# Engineering a nanobody against a bacterial nucleotidyl transferase domain protein

The target is a bacterial polymerase nucleotidyl transferase domain-containing protein.

Target sequence: MTDQQTNDILIELKNKILQKYKLTEMRLFGSRARGDSGRHSDIDIFVRISDVNRATEEAVFDLAYETELAYNCLIDIFVFDDKALGGIHFWTPVYQNILREGLVI

Starting nanobody, numbered sequentially along the chain: EVQLVESGGGVVQPGGSLRLSCAASGFLFRYYVMAWYRQAAGIERELIASISTASYIDYVDSVKGRFTISRDNSENTMYLQMNSLRAEDTGLYYCARIGFYDRIYIFWGQGTLVTVSS

A model of the two together, with the target as the first chain:
Amino acid sequence: MTDQQTNDILIELKNKILQKYKLTEMRLFGSRARGDSGRHSDIDIFVRISDVNRATEEAVFDLAYETELAYNCLIDIFVFDDKALGGIHFWTPVYQNILREGLVI
Amino acid sequence: EVQLVESGGGVVQPGGSLRLSCAASGFLFRYYVMAWYRQAAGIERELIASISTASYIDYVDSVKGRFTISRDNSENTMYLQMNSLRAEDTGLYYCARIGFYDRIYIFWGQGTLVTVSS
């Protein structure tokens, strides 16, 4: 999968999320953001959404899954509440990688 | 319906081993951070290990080197291999699905009891 194809997939997913939710940020991170991915590497995505609840999180995961099926790709998506970024996820290495290397979409 | 079912608890001597399992159903398991918590009598539940979708793993210091968390996304199952067990490891062990940041939306299993006694 090319960088352009990855970007097209991300824009489509972003637009689907924006149709229902107040998405404040989306970033690509991981090997595809670093430029050292293979053709079959996962697409690692960070999203920040206002007013996340159980239903919001589940719906975003459903949209990611639909995108995986549509494009035959594998998406790892991290959903963060805009109001609670200092919580448990601030302690993990993945969140530090997002801050360091994530590309804004 | 979301379900988390723990198994594998039991009675073991100090220095022994147990392997806990958490079978998950009713949700897209692969997308969630999963965790093990434990609760000793009279104490709040404490996080002991977590595993993310990107295979990032974290442990509290008291279990590092003794416990190993893992997951099998094709089987919707998380595991905890517990080695070199100590009396202070006695407690009720909970599988947890970690939702978004503010920790309000943790979904809990029923727990499985681990007793370490000489």

Every structure here, and every judgment that a change strengthens, weakens or preserves binding, is computed rather than measured.

## Round 1: Position 31

In simulations of the complex, the binder with glutamine in place of Tyr31 binds far less favorably than the starting design, which remains the running best. Tyr31, in the CDR1 loop, lies against the target's Phe61, Ala64, Tyr65 and Ile77 and hydrogen-bonds to its Glu68. The variant cannot be placed reliably on the target. Glutamine can still form hydrogen bonds, but it probably cannot replace the broad ring in this largely nonpolar site.

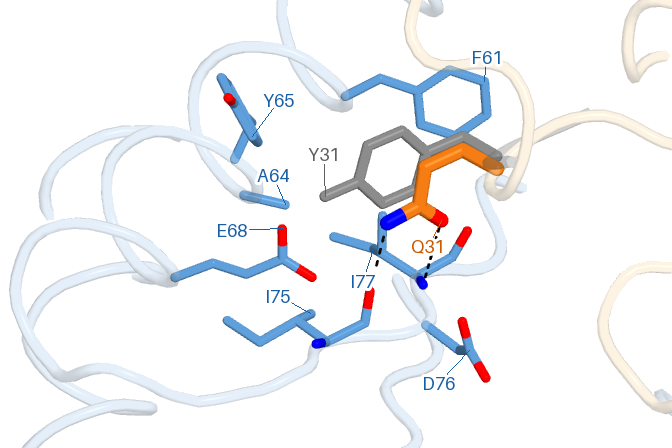
Glutamine (orange) in place of Tyr31 (gray), with target residues in blue, including Phe61, Tyr65, Glu68 and Ile77. In every panel, a dashed line is a polar contact in that particular model; the description keeps to bonds found in a majority of the models.

## Round 2: Position 30

The predicted verdict on glycine in place of the binder's Arg30 is weaker binding, and the change is dropped. This CDR1 arginine forms salt bridges with the target's Glu68 and Asp76 and a hydrogen bond to the backbone of its Ile75. No dependable model of the new complex emerges, but glycine has no side chain to offer these acidic partners, which plausibly explains the loss.

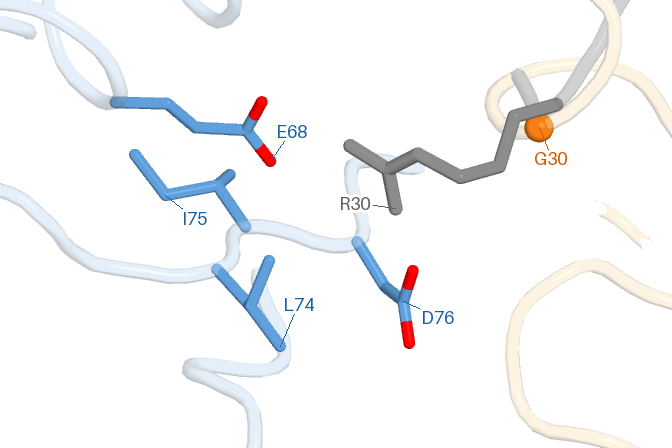
Glycine in place of Arg30, beside the target's Glu68, Ile75 and Asp76.

## Round 3: Position 100

Consider arginine in place of the binder's Phe100, which is predicted to weaken binding greatly. In CDR3, Phe100 rests against the target's Asp81, while its backbone hydrogen-bonds to the target's Glu57. Arginine might seem a natural partner for these acids, yet the variant finds no convincing position on the target. The ring's shape or nonpolar surface may matter more than charge, and Phe100 stays.

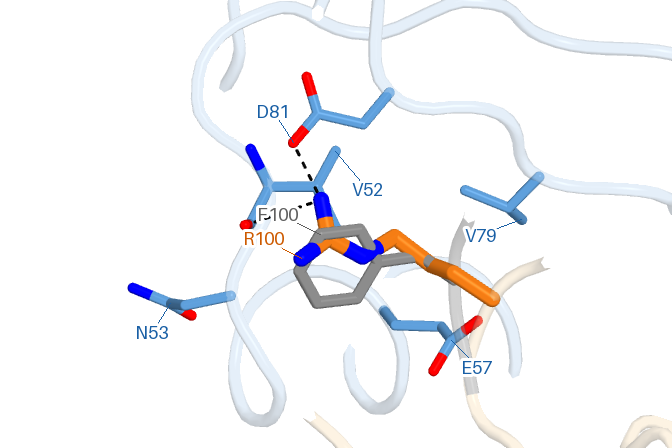
Arginine in place of Phe100, near the target's Glu57, Val79 and Asp81.

## Round 4: Positions 100 and 102

With isoleucine in place of Phe100 and lysine in place of Asp102, the modelled nanobody binds far less favorably than the running best. Isoleucine is nonpolar but lacks the flat ring that meets the target's Asp81, while lysine reverses the charge at a CDR3 position with no lasting target contact. The new contacts are uncertain, and the effects of the two changes cannot be separated. Neither is kept.

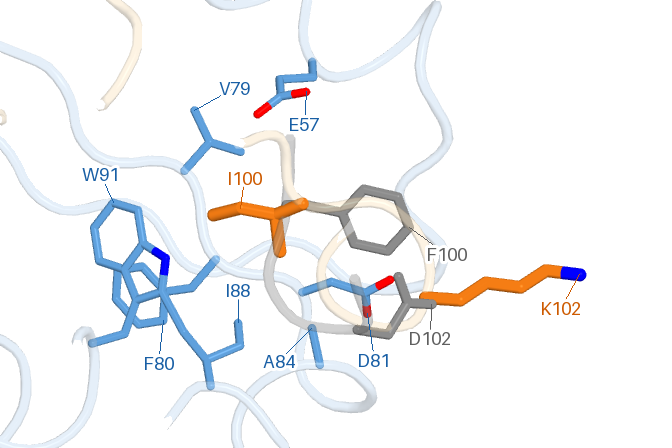
Isoleucine in place of Phe100 and lysine in place of Asp102, with the target's Glu57, Asp81, Ile88 and Trp91.

## Round 5: Position 33

For tyrosine in place of the binder's Val33, the computed verdict is that binding holds about steady. The valine, in CDR1, has no persistent partner at this stage, whereas the larger tyrosine reaches the target's Phe90 and Trp91. The contacts do not explain why this added aromatic packing brings no gain. The running best keeps valine.

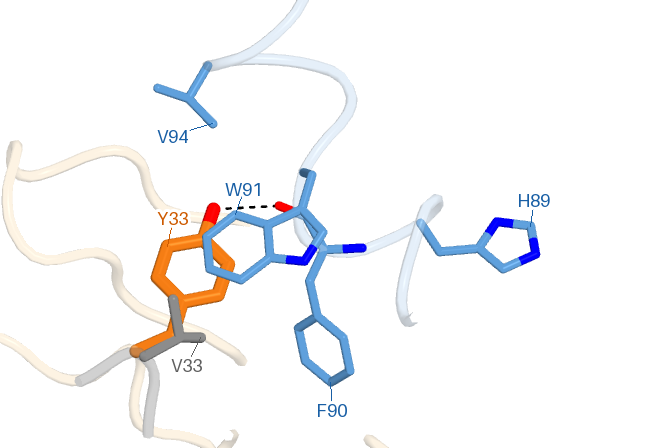
Tyrosine in place of Val33, beside the target's Phe90 and Trp91.

## Round 6: Position 97

Consider isoleucine in place of the binder's Arg97, which worsens predicted binding. This CDR3 arginine sits close to the target's Arg54, so removing it might be expected to relieve repulsion between like charges. The variant has no well-defined placement, however, and the contacts leave the result unexplained. Arg97 may help shape its own loop, and it is retained.

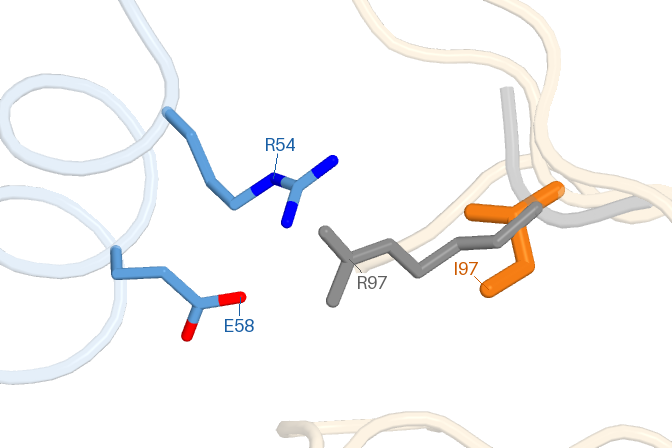
Isoleucine in place of Arg97, near the target's Arg54 and Glu58.

## Round 7: Positions 31 and 53

In simulations, the binder with asparagine in place of Tyr31 and serine in place of Thr53 binds much less favorably than the running best. Thr53, in CDR2, only grazes the target's Asp76 and Phe78, whereas Tyr31 is extensively engaged. The variant gives no trustworthy complex to inspect. Round 1 makes loss of the ring the likelier cause, although serine may contribute, and both changes are discarded.

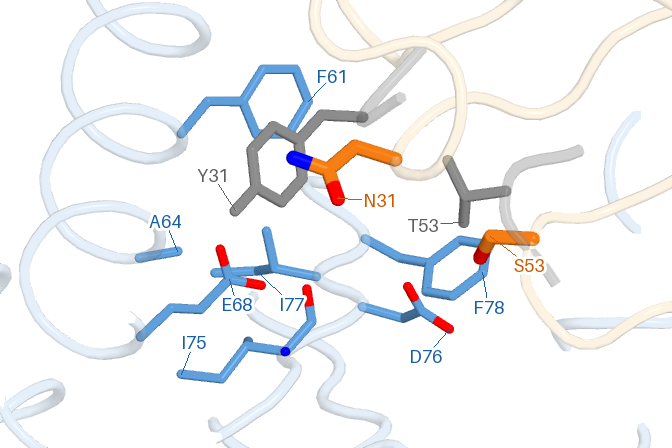
Asparagine in place of Tyr31 and serine in place of Thr53, with the target's Phe61, Glu68, Asp76 and Phe78.

## Round 8: Positions 28 and 52

The predicted verdict on arginine in place of Leu28 and lysine in place of Ser52 is improved binding. In the binder's CDR1, Leu28 lies against the target's Phe61 and Tyr65. Arginine keeps the contact with Tyr65 and adds a salt bridge to the target's Asp62. In CDR2, Ser52 scarcely reaches the target's Phe78, whereas lysine packs against that ring and hydrogen-bonds to the backbone of the target's Ile77. The binder's Tyr56 also gains contact with the same ring.

Both new side chains combine a long hydrocarbon stem, suited to lying along an aromatic ring, with a charged tip that can reach a polar partner. Either or both may account for the gain, and they enter the running best together.

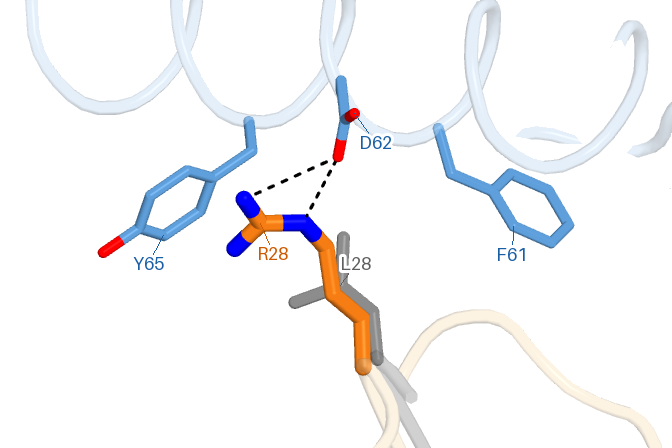
Arginine in place of Leu28, beside the target's Phe61, Asp62 and Tyr65.

## Round 9: Positions 56 and 99

Consider phenylalanine in place of Tyr56 and alanine in place of Gly99, which together leave the nanobody's predicted binding about the same. In CDR2, phenylalanine meets the target's Phe29, Phe78 and Val94 just as tyrosine does, suggesting that the ring does most of the work. In CDR3, alanine, like glycine, only brushes the target's Glu57, although the binder's Tyr101 gains packing and a hydrogen bond there. Neither change is carried forward.

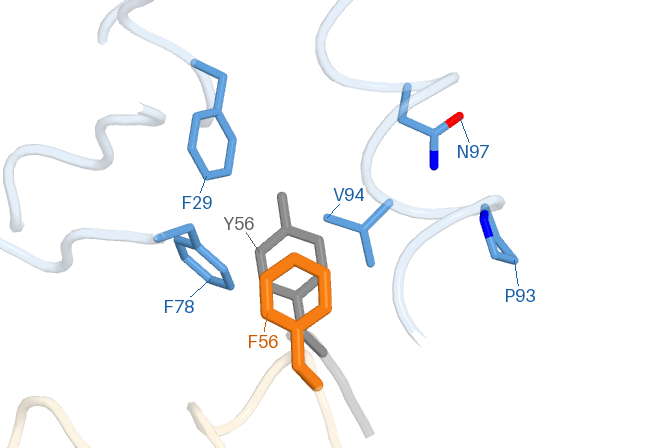
Phenylalanine in place of Tyr56, among the target's Phe29, Phe78 and Val94.

## Round 10: Position 50

In the modelled complex, the binder with isoleucine in place of Ser50 binds more favorably than the running best and replaces it. The small CDR2 serine makes no sustained contact, but isoleucine reaches the target's Ile88 and Phe90. The binder's Asp58 also settles against that phenylalanine. Covering this nonpolar patch with a nonpolar side chain is the likely source of the gain.

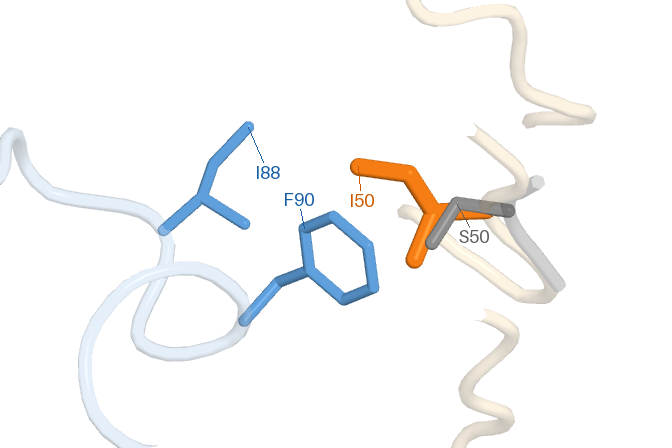
Isoleucine in place of Ser50, with the target's Ile88 and Phe90.

## Round 11: Position 99

For serine in place of the binder's Gly99, the computed verdict is stronger binding, and serine joins the running best. Where glycine makes only glancing contact with the target's Glu57, serine forms a hydrogen bond. Alanine formed none in round 9, which points to the hydroxyl as the useful feature.

Shifts elsewhere may also count. The binder's Val33, Tyr56 and Phe100 gain contact with the target's Phe90, Pro93 and Ile88, respectively. Meanwhile, Phe100 gives up its backbone hydrogen bond to the target's Glu57, and the binder's Tyr105 leaves the target's Arg54.

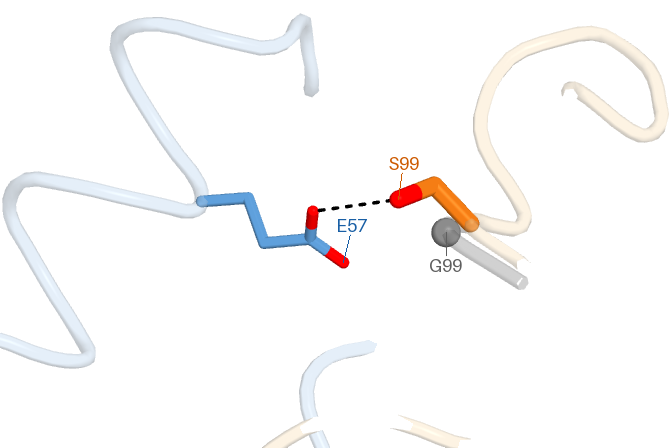
Serine in place of Gly99, beside the target's Glu57.

## Round 12: Position 32

Consider arginine in place of the binder's Tyr32, which is predicted to weaken binding. The CDR1 tyrosine leans on the target's Phe61. Arginine preserves that contact and adds salt bridges to the target's Glu57 and Glu58, and the binder's Arg28 now reaches Phe61 too.

However, the binder's Ser99 loses its hydrogen bond to the target's Glu57, and the binder's Asp58 parts from the target's Phe90. Arginine may be competing with serine for the same acid, so that the new salt bridges come at a net cost. Tyr32 stays.

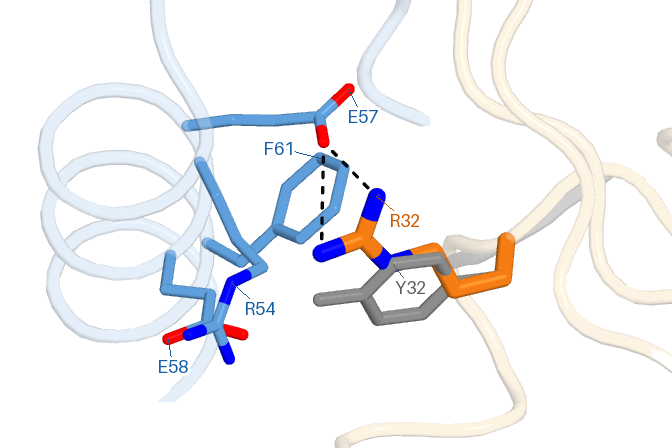
Arginine in place of Tyr32, near the target's Glu57, Glu58 and Phe61.

## Round 13: Position 100

Simulated again, now in the updated binder, arginine in place of Phe100 gives far less favorable binding than the running best. The phenylalanine by now nestles against the target's Ile88 and Trp91. Arginine keeps only the tryptophan contact, though its backbone hydrogen-bonds to the target's Glu57.

Elsewhere, the binder's Lys52 loses the target's Trp91, the binder's Tyr101 loses its hydrogen bond to the target's Glu57, and the binder's Tyr56 trades the target's Pro93 for Phe90. As in round 3, a flexible, charged side chain seems a poor substitute for the ring, which is kept.

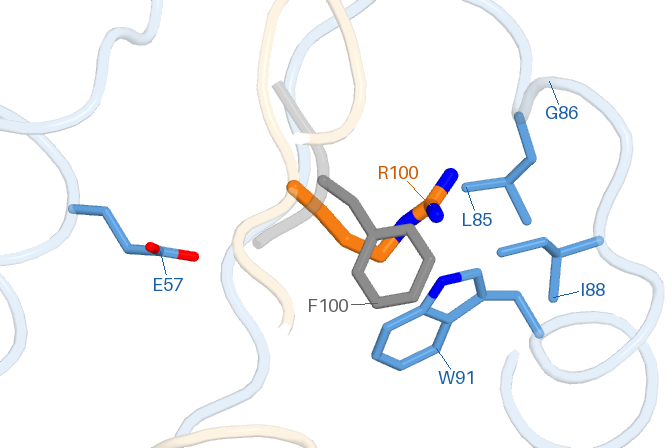
Arginine in place of Phe100, with the target's Glu57, Ile88 and Trp91.

## Round 14: Position 50

The predicted verdict on leucine in place of the binder's Ile50 is poorer binding. Isoleucine sits against the target's Phe90, but leucine only skims it, and a new contact between the binder's Tyr32 and the target's Glu57 does not compensate. The two side chains are isomers, so the position of the branch probably decides how well each meets the ring. Isoleucine is retained.

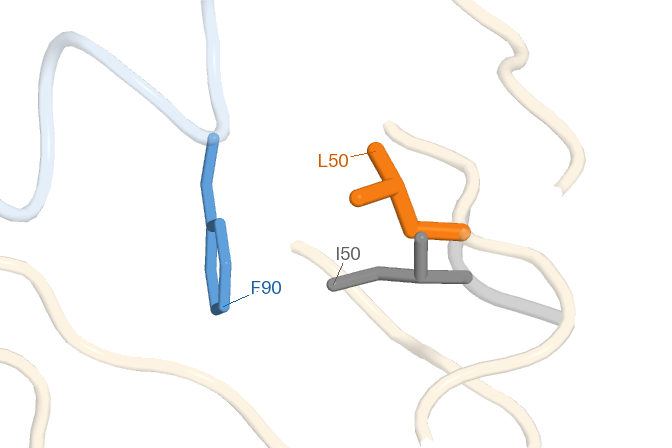
Leucine in place of Ile50, beside the target's Phe90.

## Round 15: Positions 28 and 33

Consider isoleucine in place of Arg28 and lysine in place of Val33, two changes in the binder's CDR1 that together sharply reduce predicted binding. Isoleucine cannot form arginine's salt bridge to the target's Asp62, and lysine puts a charge where valine touches the target's Phe90 and Trp91. Either could be costly, but the variant cannot be positioned with confidence and their shares are unknown. Both are dropped.

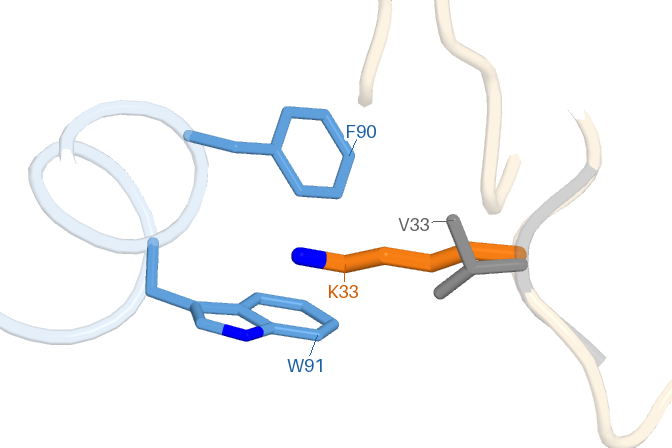
Lysine in place of Val33, near the target's Phe90 and Trp91, with the variant superimposed on the earlier design's pose.

## Round 16: Position 28

In simulations, the binder with alanine in place of Arg28 binds far less favorably than the running best. Arginine lies along the target's Asp62 and Tyr65 and pairs with the aspartate's charge, while alanine holds on to neither. The binder's Tyr31 also loses its packing against the target's Glu68. New contacts from the binder's Tyr32 and Ile104 to the target's Glu57 and Ile88, respectively, do not make up the difference. This single change indicates that Arg28 matters in its own right, and the arginine stays.

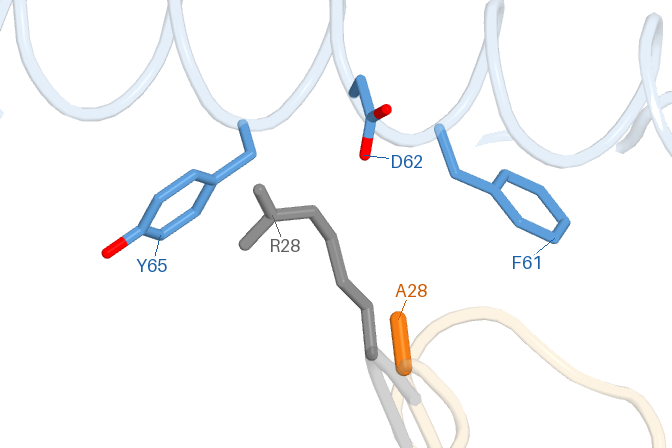
Alanine in place of Arg28, near the target's Phe61, Asp62 and Tyr65.

## Round 17: Positions 31 and 100

For aspartate in place of Tyr31 and threonine in place of Phe100 in the binder, the computed verdict is much weaker binding. Of the tyrosine's partners on the target, aspartate retains only Phe61, losing the hydrogen bonds to Glu68 and the Tyr65 backbone. Threonine still touches the target's Trp91 and hydrogen-bonds to its Val79 backbone, but no longer reaches its Ile88. Among other shifts, the binder's Arg28 moves its salt bridge from the target's Asp62 to Glu68. Losing either ring could explain the result, and neither change is kept.

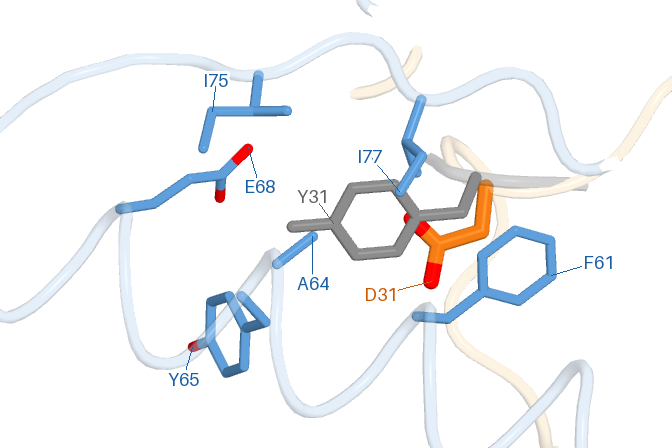
Aspartate in place of Tyr31, with the target's Phe61, Tyr65, Glu68 and Ile77.

## The best design

The best design overall is that of round 11, which is predicted to bind far better than the start and has a confidently modelled interface. It carries arginine in place of Leu28, isoleucine in place of Ser50, lysine in place of Ser52 and serine in place of Gly99.

Final sequence: EVQLVESGGGVVQPGGSLRLSCAASGFRFRYYVMAWYRQAAGIERELIAIIKTASYIDYVDSVKGRFTISRDNSENTMYLQMNSLRAEDTGLYYCARISFYDRIYIFWGQGTLVTVSS

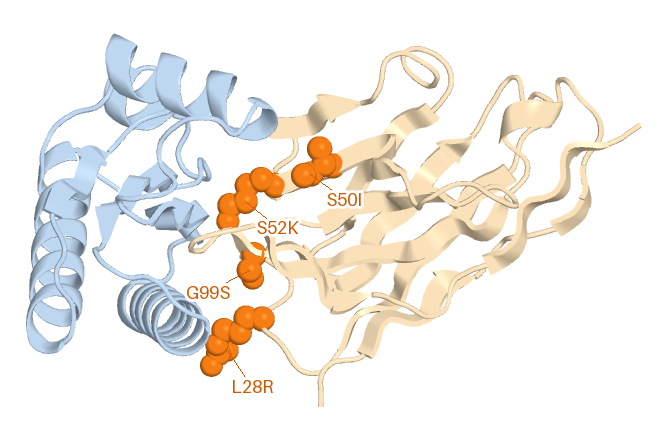
The whole final complex, with the target in pale blue, the binder in pale orange and the side chains that differ from the start as orange spheres.

## What this target wants from a binder

In the binder's CDR1, the predictions favor tyrosine at position 31, set among the target's Phe61, Ala64, Tyr65 and Ile77, and a second tyrosine at 32. They also favor arginines at 28 and 30, the first paired with the target's Asp62 and the second with its Asp42, Glu68 and Asp76.

Toward the target's nonpolar surface of Phe78, Ile88, Phe90 and Trp91, they favor isoleucine at binder position 50 and phenylalanine at 100. Lysine at 52 fits here too, although its contribution is never isolated. Either aromatic ring tried at 56 appears acceptable, as does valine or tyrosine at 33. At 99, serine supplies a small hydrogen-bonding partner for the target's Glu57, alongside the binder's Tyr101.

The predictions disfavor smaller polar residues at binder position 31, loss of the ring at 100, leucine at 50, and removal of the arginines at 28, 30 or 97. Added positive charge is no general remedy: arginine at 32 or 100 lowers predicted binding despite the acids nearby, so a new contact must be weighed against those it displaces.